Changing a minibinder against a Pseudomonas CBM-cenC domain-containing protein

The target is a CBM-cenC domain-containing protein from an unclassified Pseudomonas, possibly just one domain of it: MIGNKLATHQENLILNGDFSQGEEHWRLNAPVEIRDGYCYASGGGSADQSDVKLKPGTYRLSFEGLFLDETKSYVNVALEMSNLRLQLFVRPGADYVTYSVGFSVPKPSHGDVDLLSVMLIGQGAGGKFRNVKLVLDEA

The starting design is an 86-residue minibinder: MKLKKLSYKMKVAILNWFFEVARNDEDAKFAGGSENIEVDEEELEEYKEELKPLKDEFEKEFKKLKDVDEKFKLFKSYSRKVKKLI

Folding the sequences together gives this model.
Amino acid sequence: MIGNKLATHQENLILNGDFSQGEEHWRLNAPVEIRDGYCYASGGGSADQSDVKLKPGTYRLSFEGLFLDETKSYVNVALEMSNLRLQLFVRPGADYVTYSVGFSVPKPSHGDVDLLSVMLIGQGAGGKFRNVKLVLDEA
Amino acid sequence: MKLKKLSYKMKVAILNWFFEVARNDEDAKFAGGSENIEVDEEELEEYKEELKPLKDEFEKEFKKLKDVDEKFKLFKSYSRKVKKLI
Repeated sequence: MIGNKLATHQENLILNGDFSQGEEHWRLNAPVEIRDGYCYASGGGSADQSDVKLKPGTYRLSFEGLFLDETKSYVNVALEMSNLRLQLFVRPGADYVTYSVGFSVPKPSHGDVDLLSVMLIGQGAGGKFRNVKLVLDEA
Repeated sequence: MKLKKLSYKMKVAILNWFFEVARNDEDAKFAGGSENIEVDEEELEEYKEELKPLKDEFEKEFKKLKDVDEKFKLFKSYSRKVKKLI
């Protein structure tokens, strides 16, 4: 699966979503660490990115998770103007699993853009998050 | 109901209700949401009644799909339709 998919892929609105730039653009709350292209969070630790501007449109958020044990770890997505909250709970498994959710942002009556935050939360033994993406799907 | 000045929260509430099947889909099983959206419930019910036929159409087509990308394509198409009406 190579080539043209990368050429047509939409820009990722999450900065450093592949963790290739270390901790850059992520606010960390221990226990959490960034290593080798992933974010490892456990015991209530988290990493978040906020103030992501969302113009009206339809969005797809995704991430990959690797969690070896049963867990209540999750990704939280919050929109400031709408006060919308979306939670994506992870499943245990031996390999990375891709999680995704779509949501729509309508045109605001009084402002140009909503603001999104995304938070990766590790509970218990925790696990790894990687390749956090937020894209605006085109019509 | 078209070009009335719907609040942003009302628009979001309508979209959340319209797409409840998609939000509860197998692929979104762990994507649960908190609907902390405070709106006039009587006003919301008026929009629901008006949009019900379109919602039923969406859900009938959505239930036929298995592929996640096709599901998102349908979701995007109907999001545009609903947003034009609100």

The site consists mostly of target strands and adjoining loops. The binder's first helix lies against the target loop around Pro106. A binder loop runs beside the target strand carrying Arg85 and Gln87, pairing with it through backbone hydrogen bonds. The binder's third helix covers the target's Thr58, Arg60, Gly102 and Phe103.

All structures and binding effects described here come from calculation, not from experiment. Each mutant is made from the best design so far and compared with it, and every change is in the binder.

1. Applied to the starting design, N16A+S34E+F62W is predicted to disfavor binding. The binder's Ser34 pairs backbone to backbone with the target's Arg85, while Asn16 only grazes the target's Leu84 and Phe62 makes no lasting contact. The mutant cannot be placed reliably on the target, so its new contacts are unknown. Glutamate retains the backbone groups needed for pairing, and the old contacts offer no clear explanation.

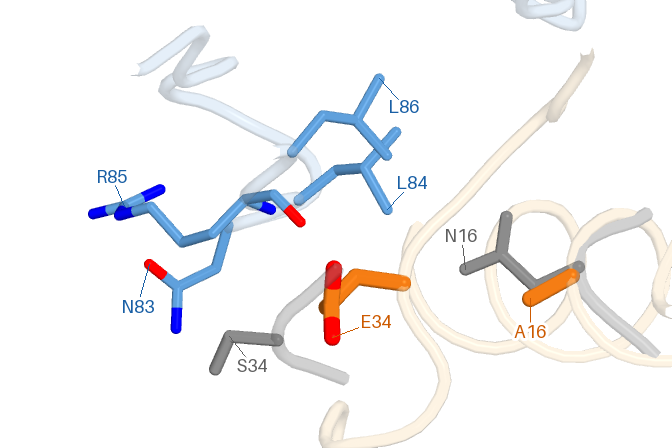
S34E and N16A near target Asn83 to Leu86, with the mutant laid onto the earlier design's pose, old side chains in gray, new ones in orange and target residues in blue. Throughout, dashed lines are the polar contacts of just the one model drawn; the text counts only contacts that most of the models share.

2. Our calculations indicate that Y8E+G32F+K76E disfavors complex formation. The binder's Tyr8 nestles among the target's Met81, Ser82 and Val105 to Pro108, and hydrogen-bonds to its Asp114. Gly32 pairs with the target's Gln87, and Lys76 rests against the target's Thr58 and Asp137. No dependable pose emerges. Both new glutamates would bring negative charge near a target aspartate, and phenylalanine may restrict the loop.

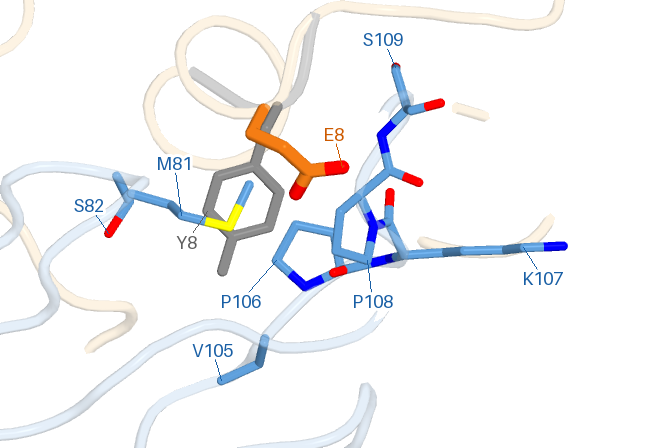
Y8E near target Met81, Ser82 and Val105 to Ser109, with the mutant laid onto the earlier design's pose.

3. The binder with F72D+F75M is a weaker predicted hit than the best design so far. Its two phenylalanines cover the target's Gly102, with Phe72 also reaching Arg60 and Phe75 reaching Thr58 and Phe103. The mutant's position is uncertain. Glycine leaves a strand's backbone exposed for a flat ring to lie on, and neither a small acid nor a flexible methionine is likely to cover it as well.

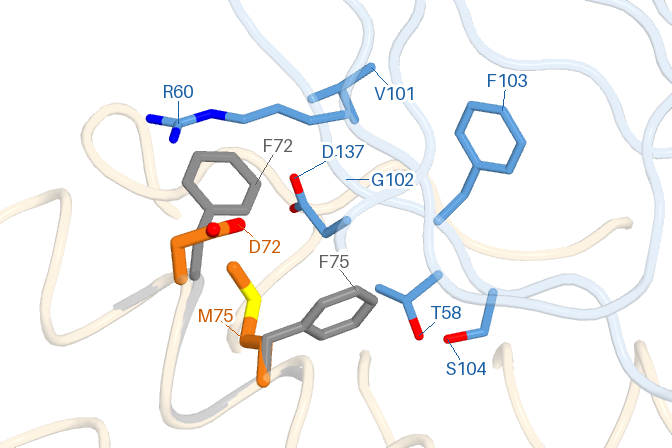
F72D and F75M near target Thr58, Arg60, Gly102 and Phe103, with the mutant laid onto the earlier design's pose.

4. According to the prediction, R23K+S34A+S79A makes the binder worse at holding the target. The binder's Arg23 brushes the target's Leu86, Ser79 brushes the target's Thr58 and Ser104, and Ser34 pairs with the strand. These mild changes leave no trustworthy pose. Both Ser34 replacements lose ground, so its hydroxyl may matter, but neither is tested alone.

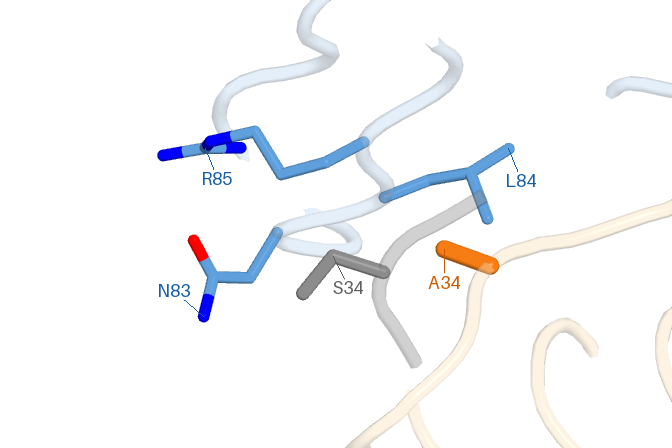
S34A near target Asn83, Leu84 and Arg85, with the mutant laid onto the earlier design's pose.

5. N36E+K76L is likely a setback. The binder's Asn36 uses its backbone to hydrogen-bond to the target's Asn83, and Lys76 lies by the target's Thr58 and Asp137. The mutant has no well-defined placement. Leucine, like glutamate before it, removes a positive charge beside Asp137, which may contribute to both results.

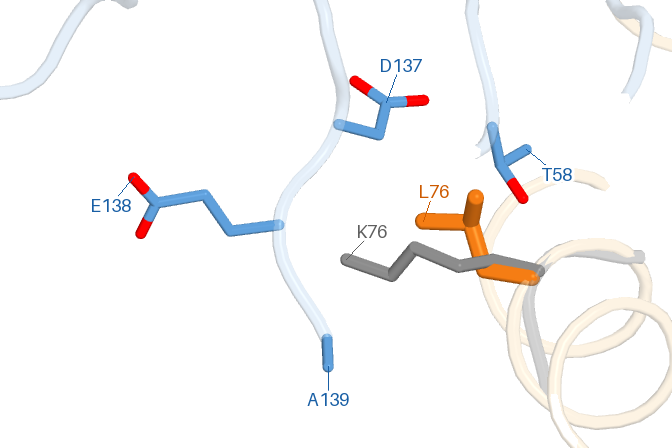
K76L near target Thr58 and Asp137 to Ala139, with the mutant laid onto the earlier design's pose.

6. Applied to the best design so far, N36A+D69F+K83R disfavors binding in the model. The binder's Asp69 forms a salt bridge with the target's Arg60, and Lys83 hydrogen-bonds to the backbone of the target's Gly57 while leaning on Pro106. Phenylalanine cannot make that salt bridge, a plausible cost. Without a reliable pose, it cannot be separated from the effects of the arginine or of losing Asn36.

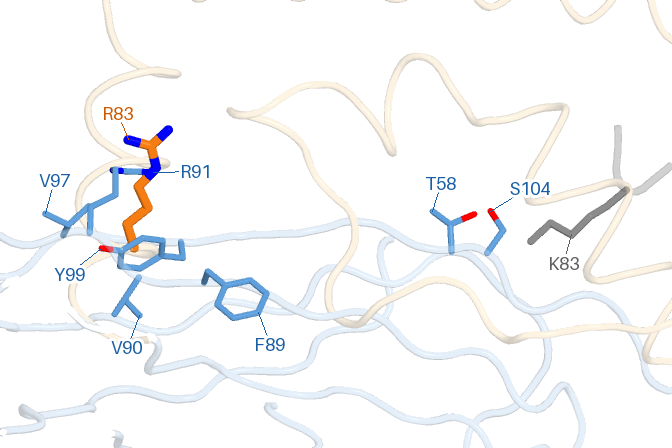
K83R with target Thr58, Ser104, Phe89 and Arg91, the mutant being laid onto the earlier design's pose.

7. Our calculations indicate that L15F+R80K works against complex formation. The binder's Leu15 fits against the target's Ser104 and Pro106, whereas Arg80 just reaches the target's Ala139. The mutant's placement is unresolved. Phenylalanine keeps position 15 nonpolar, but its ring may be too bulky there.

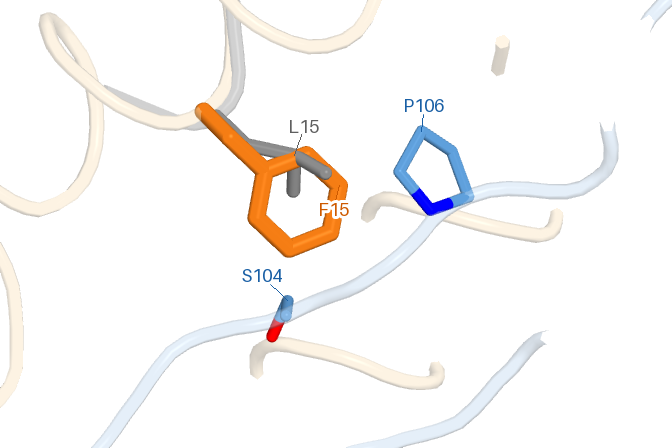
L15F beside target Ser104 and Pro106, with the mutant laid onto the earlier design's pose.

8. The binder with N36L+F72S is computed to be a weaker hit than the best design so far. Alongside the change at Asn36, it gives up the ring that covers the target's Arg60 and Gly102, and no convincing pose results. Serine and aspartate are both small and polar, so lost surface coverage would fit both mutants at position 72.

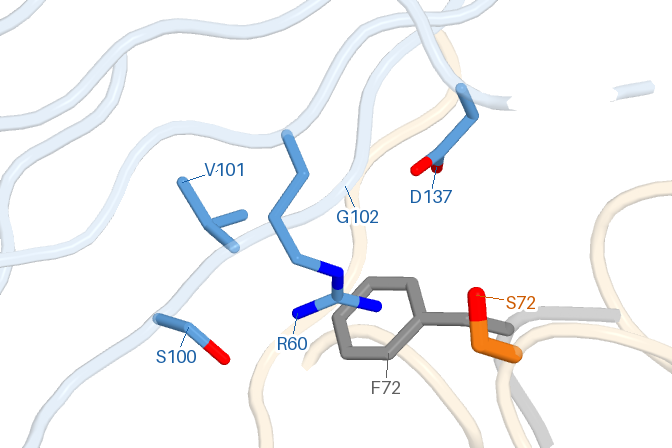
F72S near target Arg60, Ser100 to Gly102 and Asp137.

9. According to the prediction, K11R+D27N leaves the binder worse at holding the target. The binder's Lys11 lies along the target's Pro106 and hydrogen-bonds to the backbone of its Lys107, while Asp27 has no persistent contact. The new pose is uncertain. Arginine preserves the charge but has a broader tip, which may suit that backbone less well. The starting design remains the best so far.

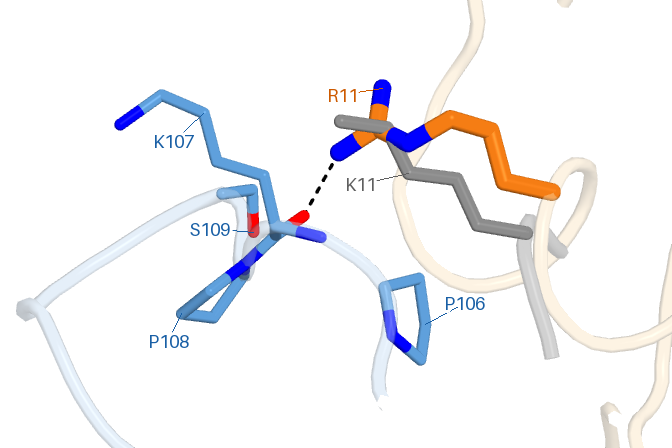
K11R beside target Pro106 to Ser109.

10. A31S+E35V is likely an improvement. The binder's Ala31 touches the target's Leu88, whereas Ser31 meets the target's Phe89 and hydrogen-bonds to its backbone. Glu35 has no stable contact, and Val35 lightly touches the target's Leu84 and Arg85. The added hydrogen bond may help, as may valine's preference for an extended backbone. The bond from the binder's Asn36 to the target's Asn83 disappears, so it seems dispensable. Both changes are carried forward.

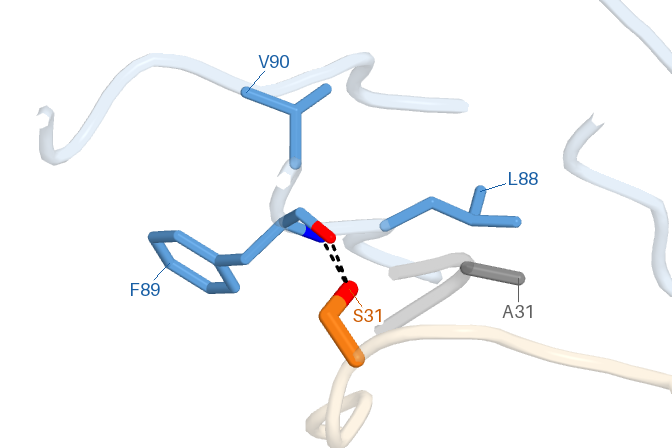
A31S beside target Leu88, Phe89 and Val90, with the old binder laid onto the new pose.

11. Applied to this new best design, L15Y+E26D+K83I is predicted to disfavor binding strongly. The binder's Leu15 and Lys83 both adjoin the target's Pro106 and Ser104, with Lys83 now hydrogen-bonding to the serine. Glu26 only skims the target's Arg91. The mutant cannot be positioned with confidence. A ring at position 15 again accompanies a loss, consistent with crowding, though isoleucine also removes the lysine's hydrogen bond.

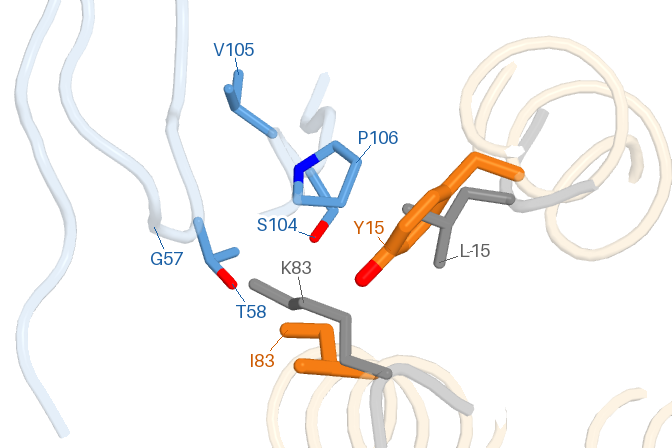
K83I and L15Y near target Gly57, Thr58 and Ser104 to Pro106, with the mutant laid onto the earlier design's pose.

12. Our calculations indicate that K29E+V68P disfavors complex formation. The binder's Lys29 makes glancing contact with the target's Leu88, Ser100 and Val101, as Val68 does with the target's Arg60. No reliable pose is found, and such light contacts explain little. Proline lacks a backbone amide hydrogen and could disturb the third helix.

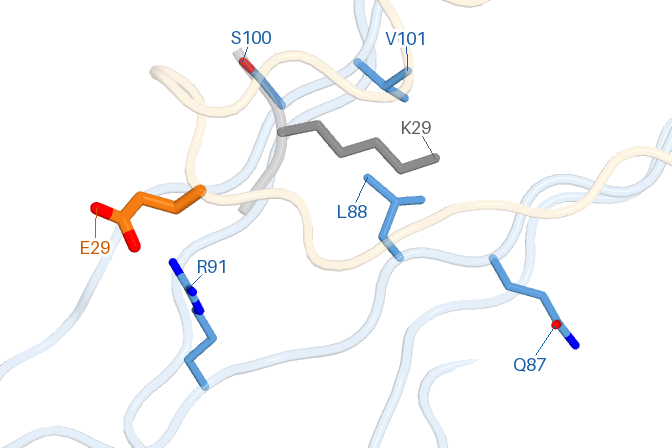
K29E near target Gln87, Leu88, Arg91, Ser100 and Val101, with the mutant laid onto the earlier design's pose.

13. The binder with K29E+K73R+K83L is a far stronger predicted hit than the best design so far. Leu83 trades the lysine's hydrogen bond for a nonpolar fit against the target's Gly57, Ser104 and Pro106. Glu29 only brushes the target's Gln87 and Phe89, and position 73 stays without steady contact. Elsewhere, the binder's Arg23 settles against the target's Leu86, Gly33 pairs with the target's Arg85, and Ser79 meets the target's Thr58. The binder's Tyr8 loses the target's Val105 and Asp114, and Val12 loses the target's Leu84. Leucine is the most direct explanation, though it is not isolated. K29E is evidently tolerated here, which casts suspicion on the proline in the previous mutant. All three changes are carried forward.

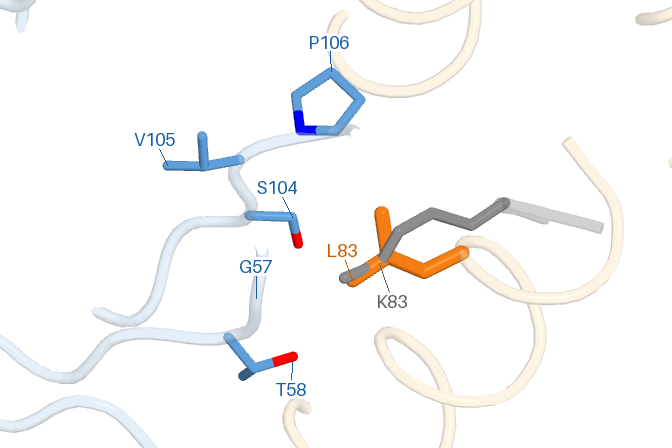
K83L beside target Gly57, Thr58 and Ser104 to Pro106.

14. According to the prediction, Y8T+V35L+S79Y makes the binder much worse at holding the target. In the best design so far, Tyr8 spans the target's Met81, Ser82 and Pro106 to Pro108, Val35 pairs with the target's Asn83, and Ser79 hydrogen-bonds to the target's Thr58 and Ser104. The mutant has no dependable placement. Threonine is probably too short to replace the ring, and tyrosine too large for the serine's space.

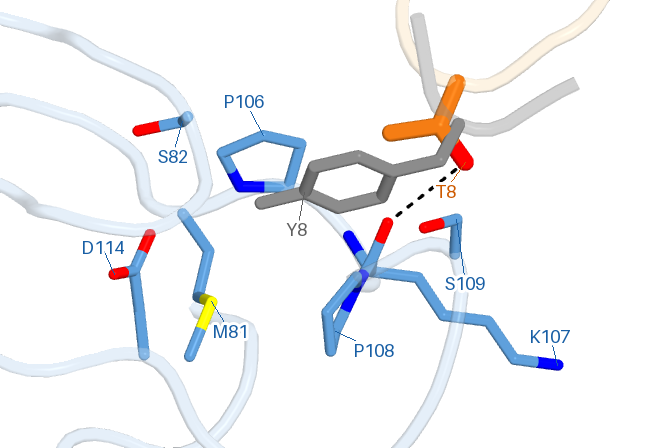
Y8T near target Met81, Ser82, Pro106 to Ser109 and Asp114.

15. E29I+L83F is likely a major setback. The binder's Ile29 finds the target's Arg91 and Tyr99, and Phe83 adds the target's Val105 to the leucine's contacts. The binder's Leu6 and Tyr8 also regain the target's Ser109 and Asp114, respectively. However, Gly33 no longer pairs with the target's Arg85, and Ser79 loses its hold on the target's Thr58. New contacts need not mean a better fit: the larger ring may push the helix out of place.

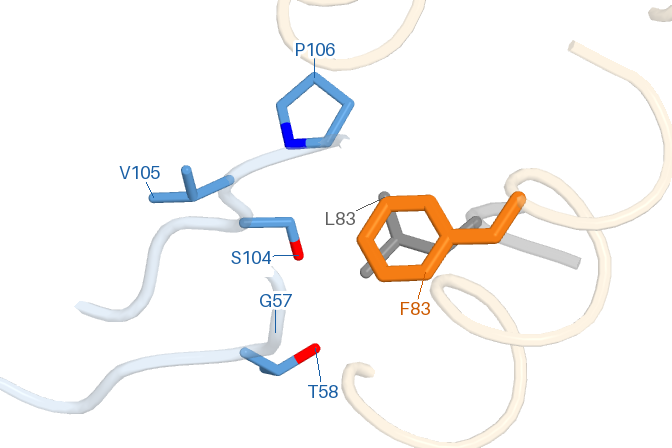
L83F beside target Gly57, Thr58 and Ser104 to Pro106.

16. Applied to the best design so far, Y8M+L83R strongly disfavors binding in the model. The binder's Met8 keeps the tyrosine's contacts except the target's Lys107. Arg83 still touches the target's Gly57 and hydrogen-bonds to Thr58 and Ser104, but leaves Pro106. The binder's Arg23 and Gly33 lose the target's Leu86 and Arg85, respectively. The new hydrogen bonds apparently do not make up for these losses.

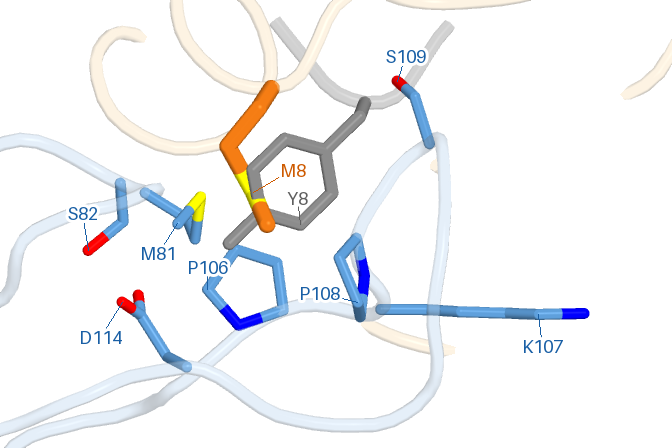
Y8M near target Met81, Ser82, Pro106 to Ser109 and Asp114.

17. Our calculations indicate that E29N+V35D+L83Q greatly disfavors complex formation. The binder's Asn29 touches the target's Val101 and pairs with its Gly102, and Leu6 regains the target's Ser109. But Asp35 loses valine's bonds to the target's Asn83, and Gln83 retains only the target's Pro106. The binder's Leu15, Arg23 and Gly33 also let go of the target's Ser104, Leu86 and Arg85, respectively. The loop appears to slip off its strand, and either acid tried at position 35 seems poorly suited to holding it there.

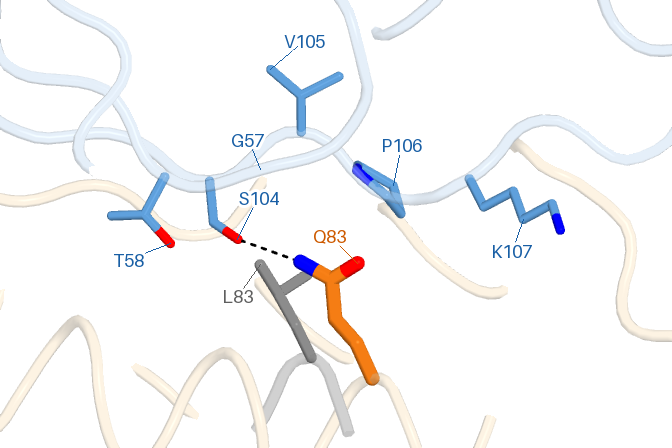
L83Q near target Gly57, Thr58 and Ser104 to Lys107.

18. The binder with Y8F+F19L is a much weaker predicted hit than the best design so far. Phe8 keeps the ring that lies against the target's Met81, Ser82 and Pro106 to Pro108, while Phe19 only grazes the target's Ser104. The mutant's pose is unresolved, and the old contacts do not explain so large a loss. The tyrosine hydroxyl may matter, or Phe19 may support the binder's fold.

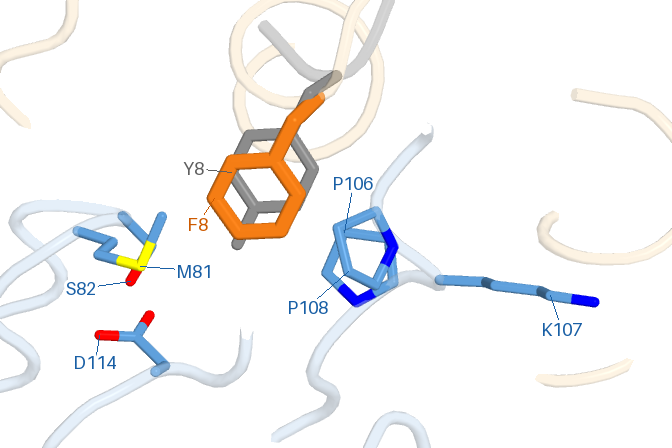
Y8F near target Met81, Ser82, Pro106 to Pro108 and Asp114.

The best design overall is mutant 13, which carries K29E+A31S+E35V+K73R+K83L: MKLKKLSYKMKVAILNWFFEVARNDEDAEFSGGSVNIEVDEEELEEYKEELKPLKDEFEKEFKKLKDVDEKFRLFKSYSRKVLKLI

Its interface is modelled with confidence, and it is predicted to bind far better than the starting design.

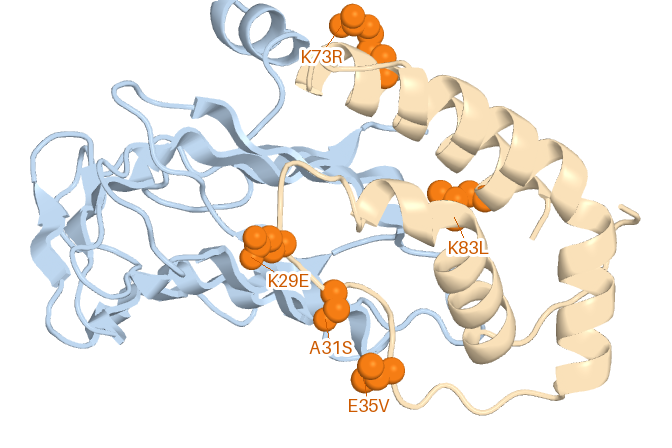
The whole final complex, with the target in pale blue, the binder in pale orange and side chains that differ from the start as orange spheres.

The predictions favor a binder that holds three neighboring parts of this target, although no change is tested alone. Around the target's Pro106, they favor tyrosine at binder position 8, lysine at 11 to reach the backbone of the target's Lys107, and leucines at 15 and 83. Shape appears to count as well as nonpolar character, since mutants with phenylalanine at either leucine position fare worse.

Across the target's Thr58, Arg60 and Gly102, they favor flat rings at binder positions 72 and 75, and a small hydroxyl at 79 to bond with the target's Thr58 and Ser104. Complementary charges flank this patch: the binder's Asp69 meets the target's Arg60, and its Lys76 and Arg80 meet the target's Asp137.

Along the target strand, they favor backbone pairing from the binder's Gly33 to the target's Arg85 and from its Val35 to the target's Asn83. The binder's Ser34 bonds to the backbone of the target's Ser82, while Arg23 and Phe30 cover the target's Leu86 to Leu88. Ser31 arrives with an improvement but is not among the final design's main contacts.

The predictions argue against replacing Tyr8, shrinking Phe72, removing the charges at 69 and 76, or putting an acid at 35, proline at 68 or arginine or glutamine at 83. Above all, they disfavor gaining local contacts at the expense of the backbone pairing with the target strand.